The target is a C-type lectin domain-containing protein from the snail *Pomacea canaliculata*, and the sequence shown may be one domain of it.

Target sequence: MNSVVLTAFAFLLLRECSGQYCRSLWTYYEGSCYIFVNENSNWHDSKSICETLRSHLVEVTSAAENNFVANIVKLHRVTSVWTGLQDFEEDGLFVFSSSLLPLQPTDYSHWQARQPDDGRGGEDCVEIYSSGEWNDNDCDDSRSYPLCEQL

Starting binder, the first parent sequence: MKNMTIEQQEDLLEYYQSVLEVLESKKASGEKKLSPGMWSYFQEEFEDYREFYTEEDQKRIEEYLSTAEISNVIEHLKFAIEILKRKLGL

Predicted starting complex, target first:
Amino acid sequence: MNSVVLTAFAFLLLRECSGQYCRSLWTYYEGSCYIFVNENSNWHDSKSICETLRSHLVEVTSAAENNFVANIVKLHRVTSVWTGLQDFEEDGLFVFSSSLLPLQPTDYSHWQARQPDDGRGGEDCVEIYSSGEWNDNDCDDSRSYPLCEQL
Amino acid sequence: MKNMTIEQQEDLLEYYQSVLEVLESKKASGEKKLSPGMWSYFQEEFEDYREFYTEEDQKRIEEYLSTAEISNVIEHLKFAIEILKRKLGL
Repeated sequence: MNSVVLTAFAFLLLRECSGQYCRSLWTYYEGSCYIFVNENSNWHDSKSICETLRSHLVEVTSAAENNFVANIVKLHRVTSVWTGLQDFEEDGLFVFSSSLLPLQPTDYSHWQARQPDDGRGGEDCVEIYSSGEWNDNDCDDSRSYPLCEQL
Repeated sequence: MKNMTIEQQEDLLEYYQSVLEVLESKKASGEKKLSPGMWSYFQEEFEDYREFYTEEDQKRIEEYLSTAEISNVIEHLKFAIEILKRKLGL
């Protein structure tokens, strides 16, 4: 099997086991339940979608969680998913929108080369590509997708 | 889909009560329709839970979820909550 087929097969097995820990459609991973919502949205609308489902945009804190998120992006064949990281209060100081904790230098991150940059001005929001790399993008860009997490 | 345990039913009840509050707030603020992705979420969720309901109740839910109108999805949630409460003896 090629890597795409192996990734899809492994994810289907995770979905099969998730019913013991998560509601229908949600996928269990390491203590949290996740759902991908198949709707191109800007960051604000994506956050609202997750809040409607009594959840929040994904907050990635480890390499293992980042790889899981990247596999979700690959499985759904989309460019990226939105995370809960944004820099609304101070440019370049990213904050997890649900926990309200700042991303510290010692925290896990996986920035794409030359990221984060502040080249667009205004609000920046963090998306994760299928590679697992992080990009800070215009929060009003509507080409990414909600990925929701609930503890 | 397998039978839900009592604990799973209790979790679903609490979840639906919370989602209902959010949808009621959206309706009160003037929103009329769910986005396509959110409508699809509720349709797919119902399909996964279909066997939990009687055939008669399934048909009623199908009618509620036949549109993306927030008021109809609210009626679906209210009905599902009613059923869960009866099964749990509440």

Every structure and every effect on binding described here is presumably a reasonable guess by a structure prediction model; nothing was measured.

The first variant carried two changes, V19->Q and Y49->E. V19, on the binder's first helix, only grazed the target's T52 and R54. Y49, on the second helix, lay against the target's S24, and its side chain hydrogen-bonded to that residue's backbone. Binding verdict, V19->Q plus Y49->E in the binder: much worse, according to the prediction. The starting sequence stayed the parent. E49 kept only a faint touch on S24, while Q19 brushed T52 and L53. Farther along the binder, Q8 lost its hydrogen bond to the backbone of the target's G19, and K26 no longer packed against T52. Losing tyrosine's ring and its hydrogen bond probably hurt, though V19->Q may share the blame.

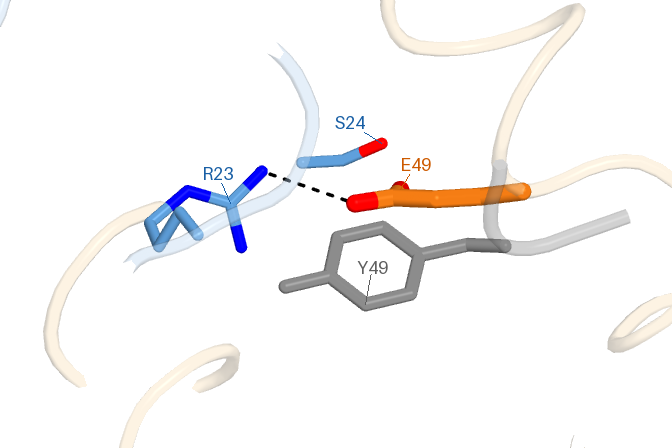
Close-up of Y49->E, with the old side chain in gray, the new one in orange and the target's R23 and S24 in blue. The close-ups each come from a single predicted structure, whose polar contacts are dashed; the text goes by what most predictions agree on, which may be fewer bonds.

The next variant paired E45->R with Y49->F, both on the second helix. E45 had a light touch on the target's S24 and L25; Y49 had the S24 contacts already described. Together, E45->R and Y49->F appear strongly detrimental to predicted binding, so the parent was unchanged. Neither new residue held a lasting contact with the target, and the whole binder was placed differently. Phenylalanine keeps the ring but lacks the hydroxyl needed for the old hydrogen bond, and arginine reverses the charge at 45. Either could have contributed, and this pair cannot separate them.

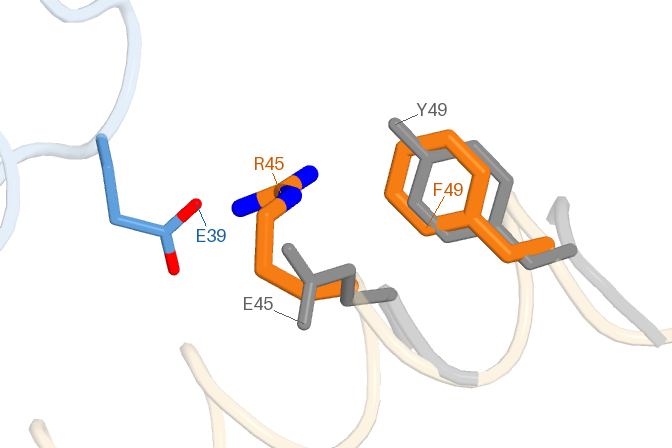
Close-up of Y49->F and E45->R, with the old binder laid onto the new pose and the target's E39 drawn.

M38->E came next, alone. M38 sits near the start of the second helix, and in the parent sequence it packed against the target's I49, T52 and L53. Predicted binding by the M38->E variant trailed that of the parent by a wide margin, and the change was dropped. The model could not settle on a dependable placement for the binder, so there are no new contacts to read. One likely reason is that a charged side chain replaced a greasy one beside I49 and L53.

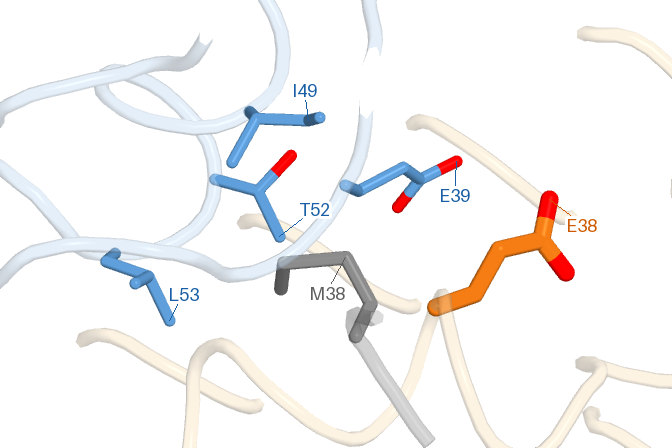
Close-up of M38->E, with the variant laid onto the earlier design's pose and the target's E39, I49, T52 and L53 drawn.

A68->G changed a loop residue that had no lasting contact with the target. Adding A68->G to the binder should make binding no different, by the model's estimate, and the parent stayed as it was. G68 did not reach the target either. Removing one small methyl group away from the interface plausibly matters little.

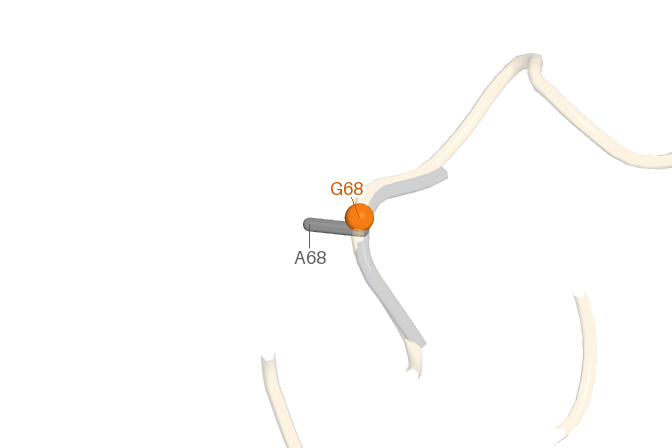
Close-up of A68->G, where no target residue is close enough to be drawn.

Then Y41->F and D48->P were made together on the second helix. Y41 packed against the target's L25, I35 and L53 and hydrogen-bonded to W26, while D48 hydrogen-bonded to S24 and lay against it. Upon Y41->F and D48->P, the complex was predicted to form far less readily, and neither change was kept. No trustworthy pose emerged. Proline fits poorly inside a helix and cannot replace aspartate's hydrogen bond, which makes it a reasonable suspect, but the pair leaves the share of Y41->F unknown.

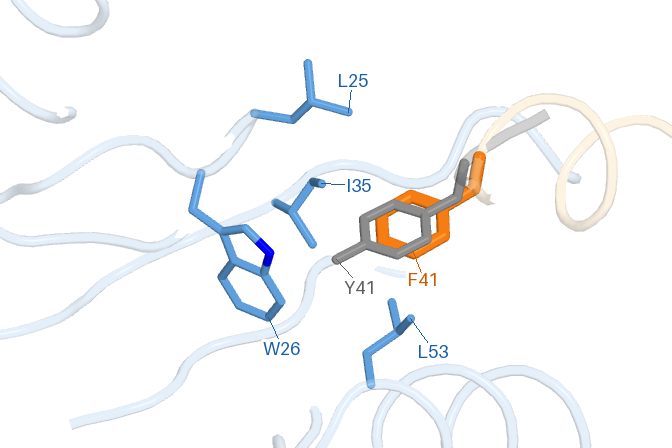
Close-up of Y41->F, with the target's L25, W26, I35 and L53 drawn.

Another pair joined K26->S on the first helix to E45->A on the second. K26 hydrogen-bonded to the target's S48 and packed against T52; E45 made its slight contact with S24 and L25. The combination of K26->S and E45->A is worth a look, because it badly impairs predicted binding. The parent carried on unaltered. The model gave no reliable arrangement for the two chains. Both replacements are shorter and uncharged, so the lysine's reach to S48 and the glutamate's charge were lost at once, and the loss can't be divided between them.

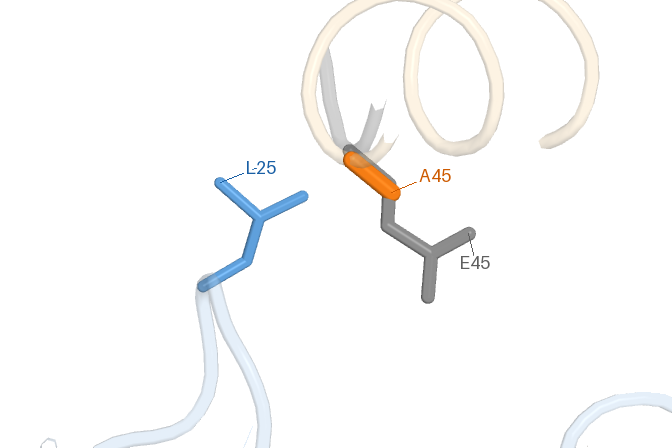
Close-up of E45->A, with the variant laid onto the earlier design's pose and the target's L25 drawn.

Y41->H tested the second-helix tyrosine by itself. As before, Y41 packed against the target's L25, I35 and L53 and hydrogen-bonded to W26. Binding verdict, Y41->H in the binder: steady, as far as the model could tell, and the parent kept its tyrosine. H41 packed only against L53, with the other contacts gone. On contacts alone, a drop might have been expected, so they don't explain the result. Histidine does keep a flat aromatic ring, which may be part of the answer.

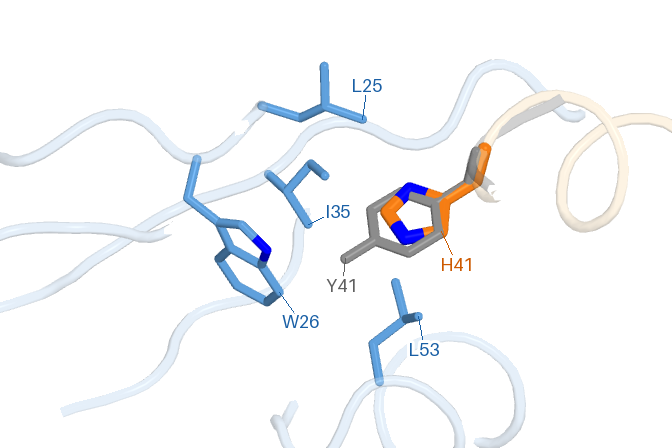
Close-up of Y41->H, with the target's L25, W26, I35 and L53 drawn.

The following variant combined K26->E with Y41->N. In the parent, K26 held the target's S48 and packed on T52, and Y41 made the contacts just described. K26->E with Y41->N appears severely detrimental to predicted binding, and both were set aside. The chains had no placement the model could stand behind. The first change reverses a charge, and the second swaps an aromatic ring for a small polar group. Either loss might matter, and this variant can't say which.

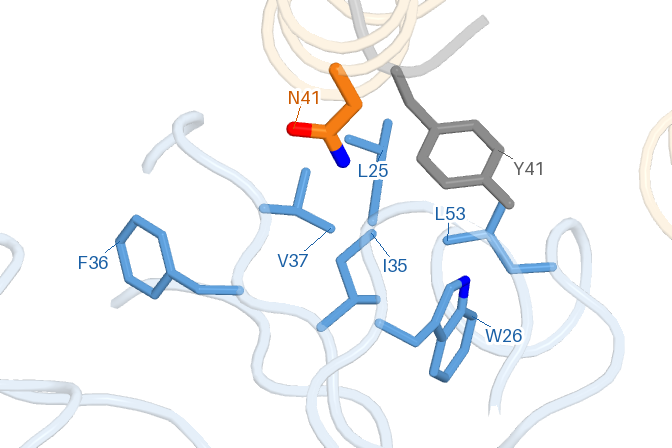
Close-up of Y41->N, with the target's L25, W26, I35, F36, V37 and L53 drawn.

F46->H fell on the second helix, at a residue with no lasting contact with the target. Predicted binding by the F46->H variant trailed that of the parent sequence by a large margin, and F46 remained. The model found no convincing pose. Since F46 did not hold the target directly, the effect was probably indirect: a greasy side chain may help hold the binder's own helices together, and histidine is more polar.

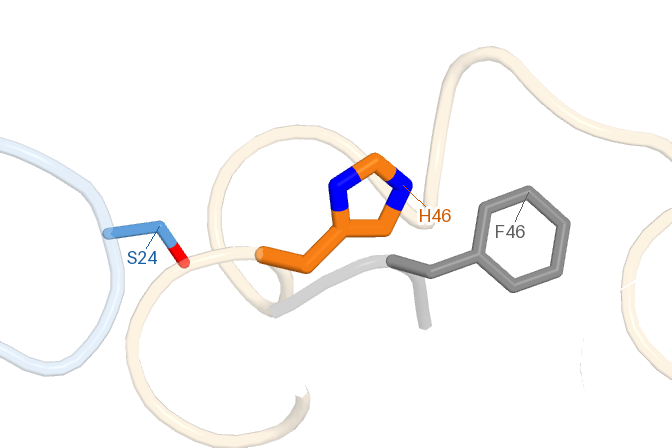
Close-up of F46->H, with the variant laid onto the earlier design's pose and the target's S24 drawn.

W39->L, on the second helix, arrived together with E63->S, on the third. Neither original residue had a lasting contact with the target. Adding W39->L and E63->S to the binder should make binding tighter, the model predicted, and both were carried forward into a new parent sequence. L39 and S63 stayed off the target as well. The one contact gained was elsewhere, with V22 on the first helix now packing against the target's R54. That alone hardly explains the improvement, and the credit can't be split between the two changes.

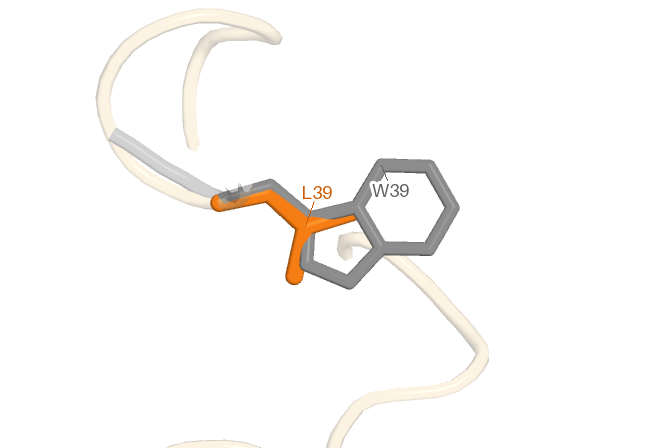
Close-up of W39->L, where no target residue is close enough to be drawn.

On this new parent, H76->Y altered a fourth-helix residue that did not contact the target. Upon H76->Y, the complex was predicted to form as readily as before, and H76 was retained. Y76 made no contact with the target either. At a position this far from the interface, trading one aromatic side chain for another plausibly changes little.

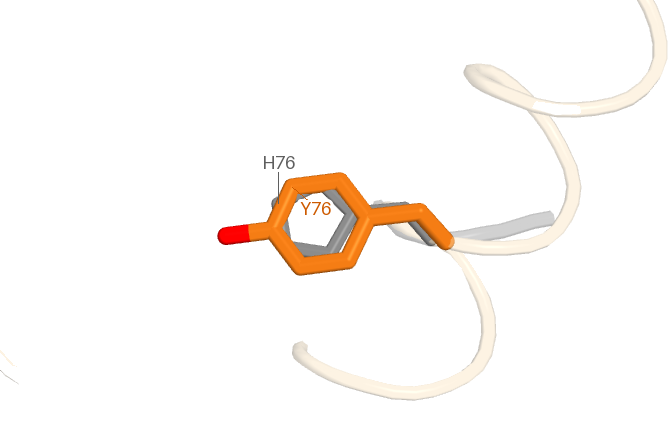
Close-up of H76->Y, where no target residue is close enough to be drawn.

E51->D shortened an acidic side chain on the second helix, again at a position without a target contact. E51->D is worth a look, because it doesn't move predicted binding to the target. The parent kept E51. D51 also stayed clear of the target, and the negative charge was preserved, so a flat result seems reasonable.

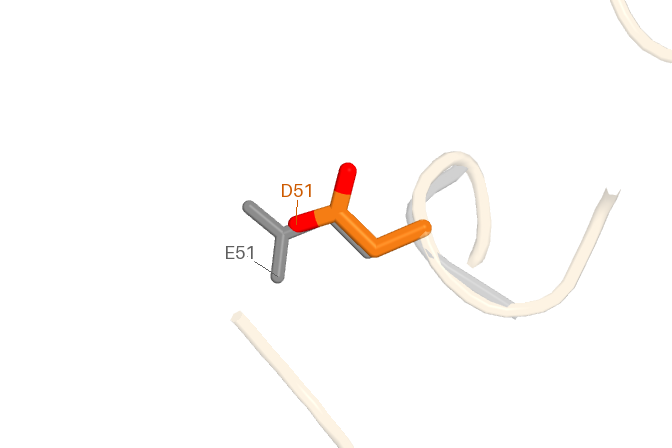
Close-up of E51->D, where no target residue is close enough to be drawn.

E45->Q isolated a position seen earlier only in pairs. E45 still did no more than brush the target's S24 and L25. Binding verdict, E45->Q in the binder: sharply worsened, by the model's reckoning, and the glutamate stayed. No pose was predicted with any certainty. Glutamine is nearly the same size but carries no charge, so the negative charge itself may matter here. The slight contacts don't show how.

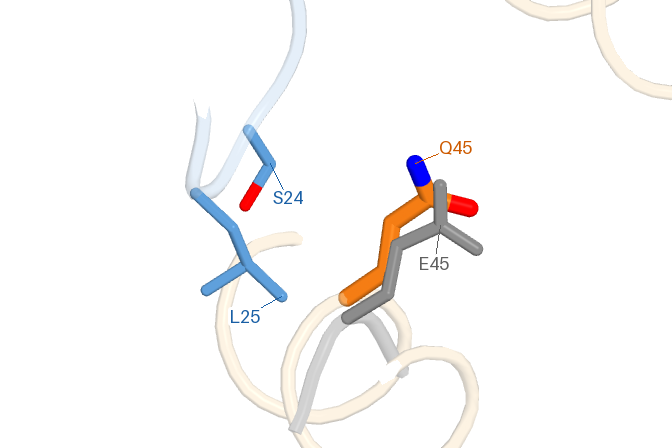
Close-up of E45->Q, with the variant laid onto the earlier design's pose and the target's S24 and L25 drawn.

M38->W returned to the start of the second helix, where M38 still packed on the target's I49, T52 and L53. M38->W appears highly detrimental to predicted binding, and it was not adopted. The model could not place the variant with assurance. Tryptophan is greasy like methionine but much bulkier, so it may simply not fit in the same space.

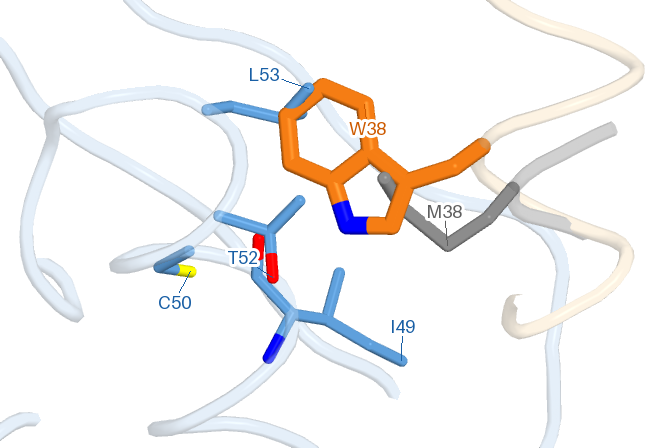
Close-up of M38->W, with the variant laid onto the earlier design's pose and the target's I49, C50, T52 and L53 drawn.

M38->E was then made again, this time on the parent carrying W39->L and E63->S. M38 had the same three target contacts as before. Predicted binding by the M38->E variant surpassed that of the running best, and E38 joined the parent sequence. E38 packed against I49 and T52 and hydrogen-bonded to T52, a polar partner that suits a carboxylate. Nearby, Y15 gained a hydrogen bond to the backbone of the target's L53 and Y41 packed on W26, while V22 and K26 lost their packing on T52. The same change had failed on the starting sequence, so its value seems to depend on the residues around it. The contacts don't show why.

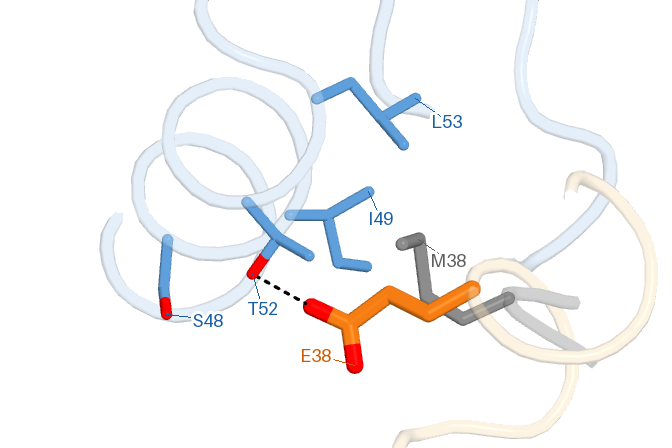
Close-up of M38->E, with the target's S48, I49, T52 and L53 drawn.

Y15->W and L23->K came as a pair on the first helix. Y15 now packed on the target's R23, L53 and R54 and hydrogen-bonded to the backbone of L53; L23 just skimmed T52. Adding Y15->W and L23->K to the binder should make binding much weaker, the model predicted, and neither was carried forward. W15 kept the packing but lost the hydrogen bond. K23 actually gained a hydrogen bond to T52 and packed on it, and V22 regained T52, while Y41 let go of W26. More contacts around T52 did not rescue the variant. The missing tyrosine hydroxyl is one possible cause, and the charge placed at 23 is another.

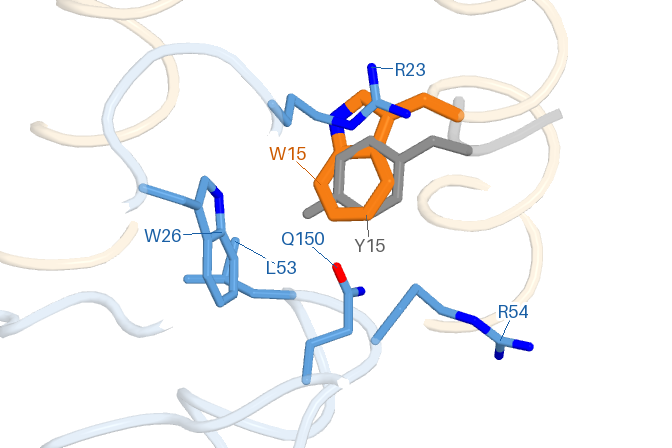
Close-up of Y15->W, with the target's R23, W26, L53, R54 and Q150 drawn.

L23->T changed that first-helix leucine alone, with only its faint contact with the target's T52 at stake. Upon L23->T, the complex was predicted to form far less readily, and L23 stayed in the parent. No firm pose came back. So slight a contact can't account for so large a drop. Perhaps the leucine matters more to the binder's own packing, which a smaller, more polar threonine would weaken.

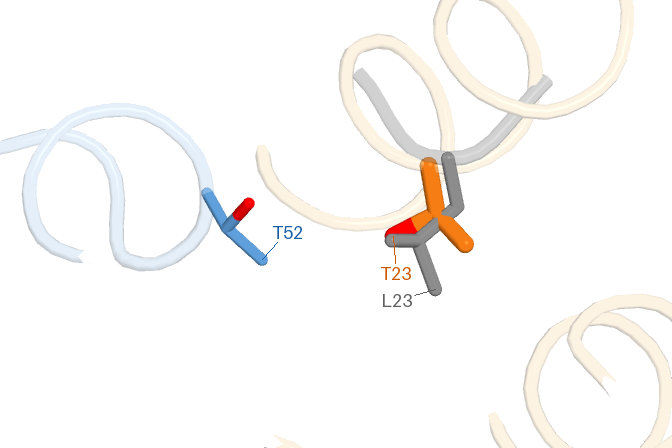
Close-up of L23->T, with the variant laid onto the earlier design's pose and the target's T52 drawn.

Y15->E and K26->E put two acids on the first helix. Y15 had its packing on the target's R23, L53 and R54 and its hydrogen bond to L53's backbone; K26 had its hydrogen bond to S48. The pairing of Y15->E with K26->E is worth a look, because it greatly impairs predicted binding, and the parent was left intact. The model offered no pose to rely on. An acid at 15 might have been expected to suit the two arginines, but it gives up tyrosine's broad ring. K26->E reverses a charge at the same time, so the cause stays shared.

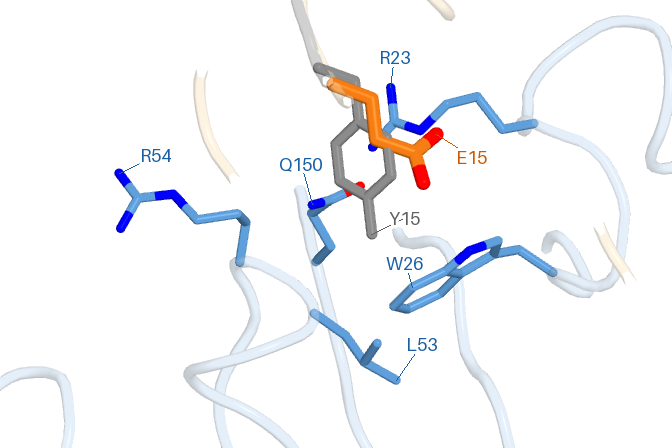
Close-up of Y15->E, with the variant laid onto the earlier design's pose and the target's R23, W26, L53, R54 and Q150 drawn.

The best design overall was therefore the parent carrying W39->L, E63->S and M38->E, predicted to bind far better than the starting sequence.

Final binder: MKNMTIEQQEDLLEYYQSVLEVLESKKASGEKKLSPGELSYFQEEFEDYREFYTEEDQKRIESYLSTAEISNVIEHLKFAIEILKRKLGL

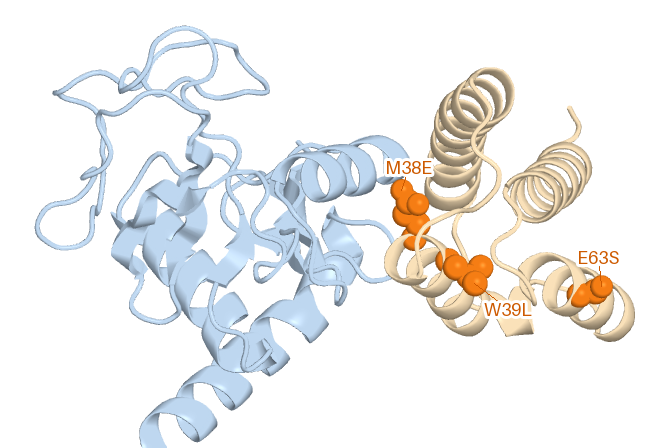
The whole final complex, with the target in pale blue, the binder in pale orange and the side chains that differ from the start as orange spheres.

For this target, the predictions favor a binder that lays two helices across it. On the first, position 15 favors tyrosine, which packs on the target's R23, L53 and R54 and bonds to L53's backbone; tryptophan and glutamate both did badly there, though each had a companion change. D11 pairs its negative charge with R23, a sensible match that was never tested by mutation. Position 26 seems to want a lysine that reaches S48, since serine and glutamate both appeared in failed pairs. L23 is best left greasy: threonine failed alone, and lysine failed in a pair.

On the second helix, position 41 favors an aromatic ring among the target's L25, W26, I35 and L53. Histidine was tolerated there, while phenylalanine and asparagine were tried only in losing pairs. Position 45 favors glutamate, because even the close mimic glutamine was costly. Y49 and D48 sit at S24, and the predictions favor keeping both, with the caution that their replacements always came with other changes. Position 38 can take glutamate facing T52, but only in the later background; tryptophan there looked poor. S35 and the backbone of G37 both hydrogen-bond to E39, and neither was varied.

The predictions also advise against proline within the second helix, against losing charge at 45, and against assuming that residues off the interface are free to change. F46->H was costly without any target contact to lose, while W39->L with E63->S helped without making one.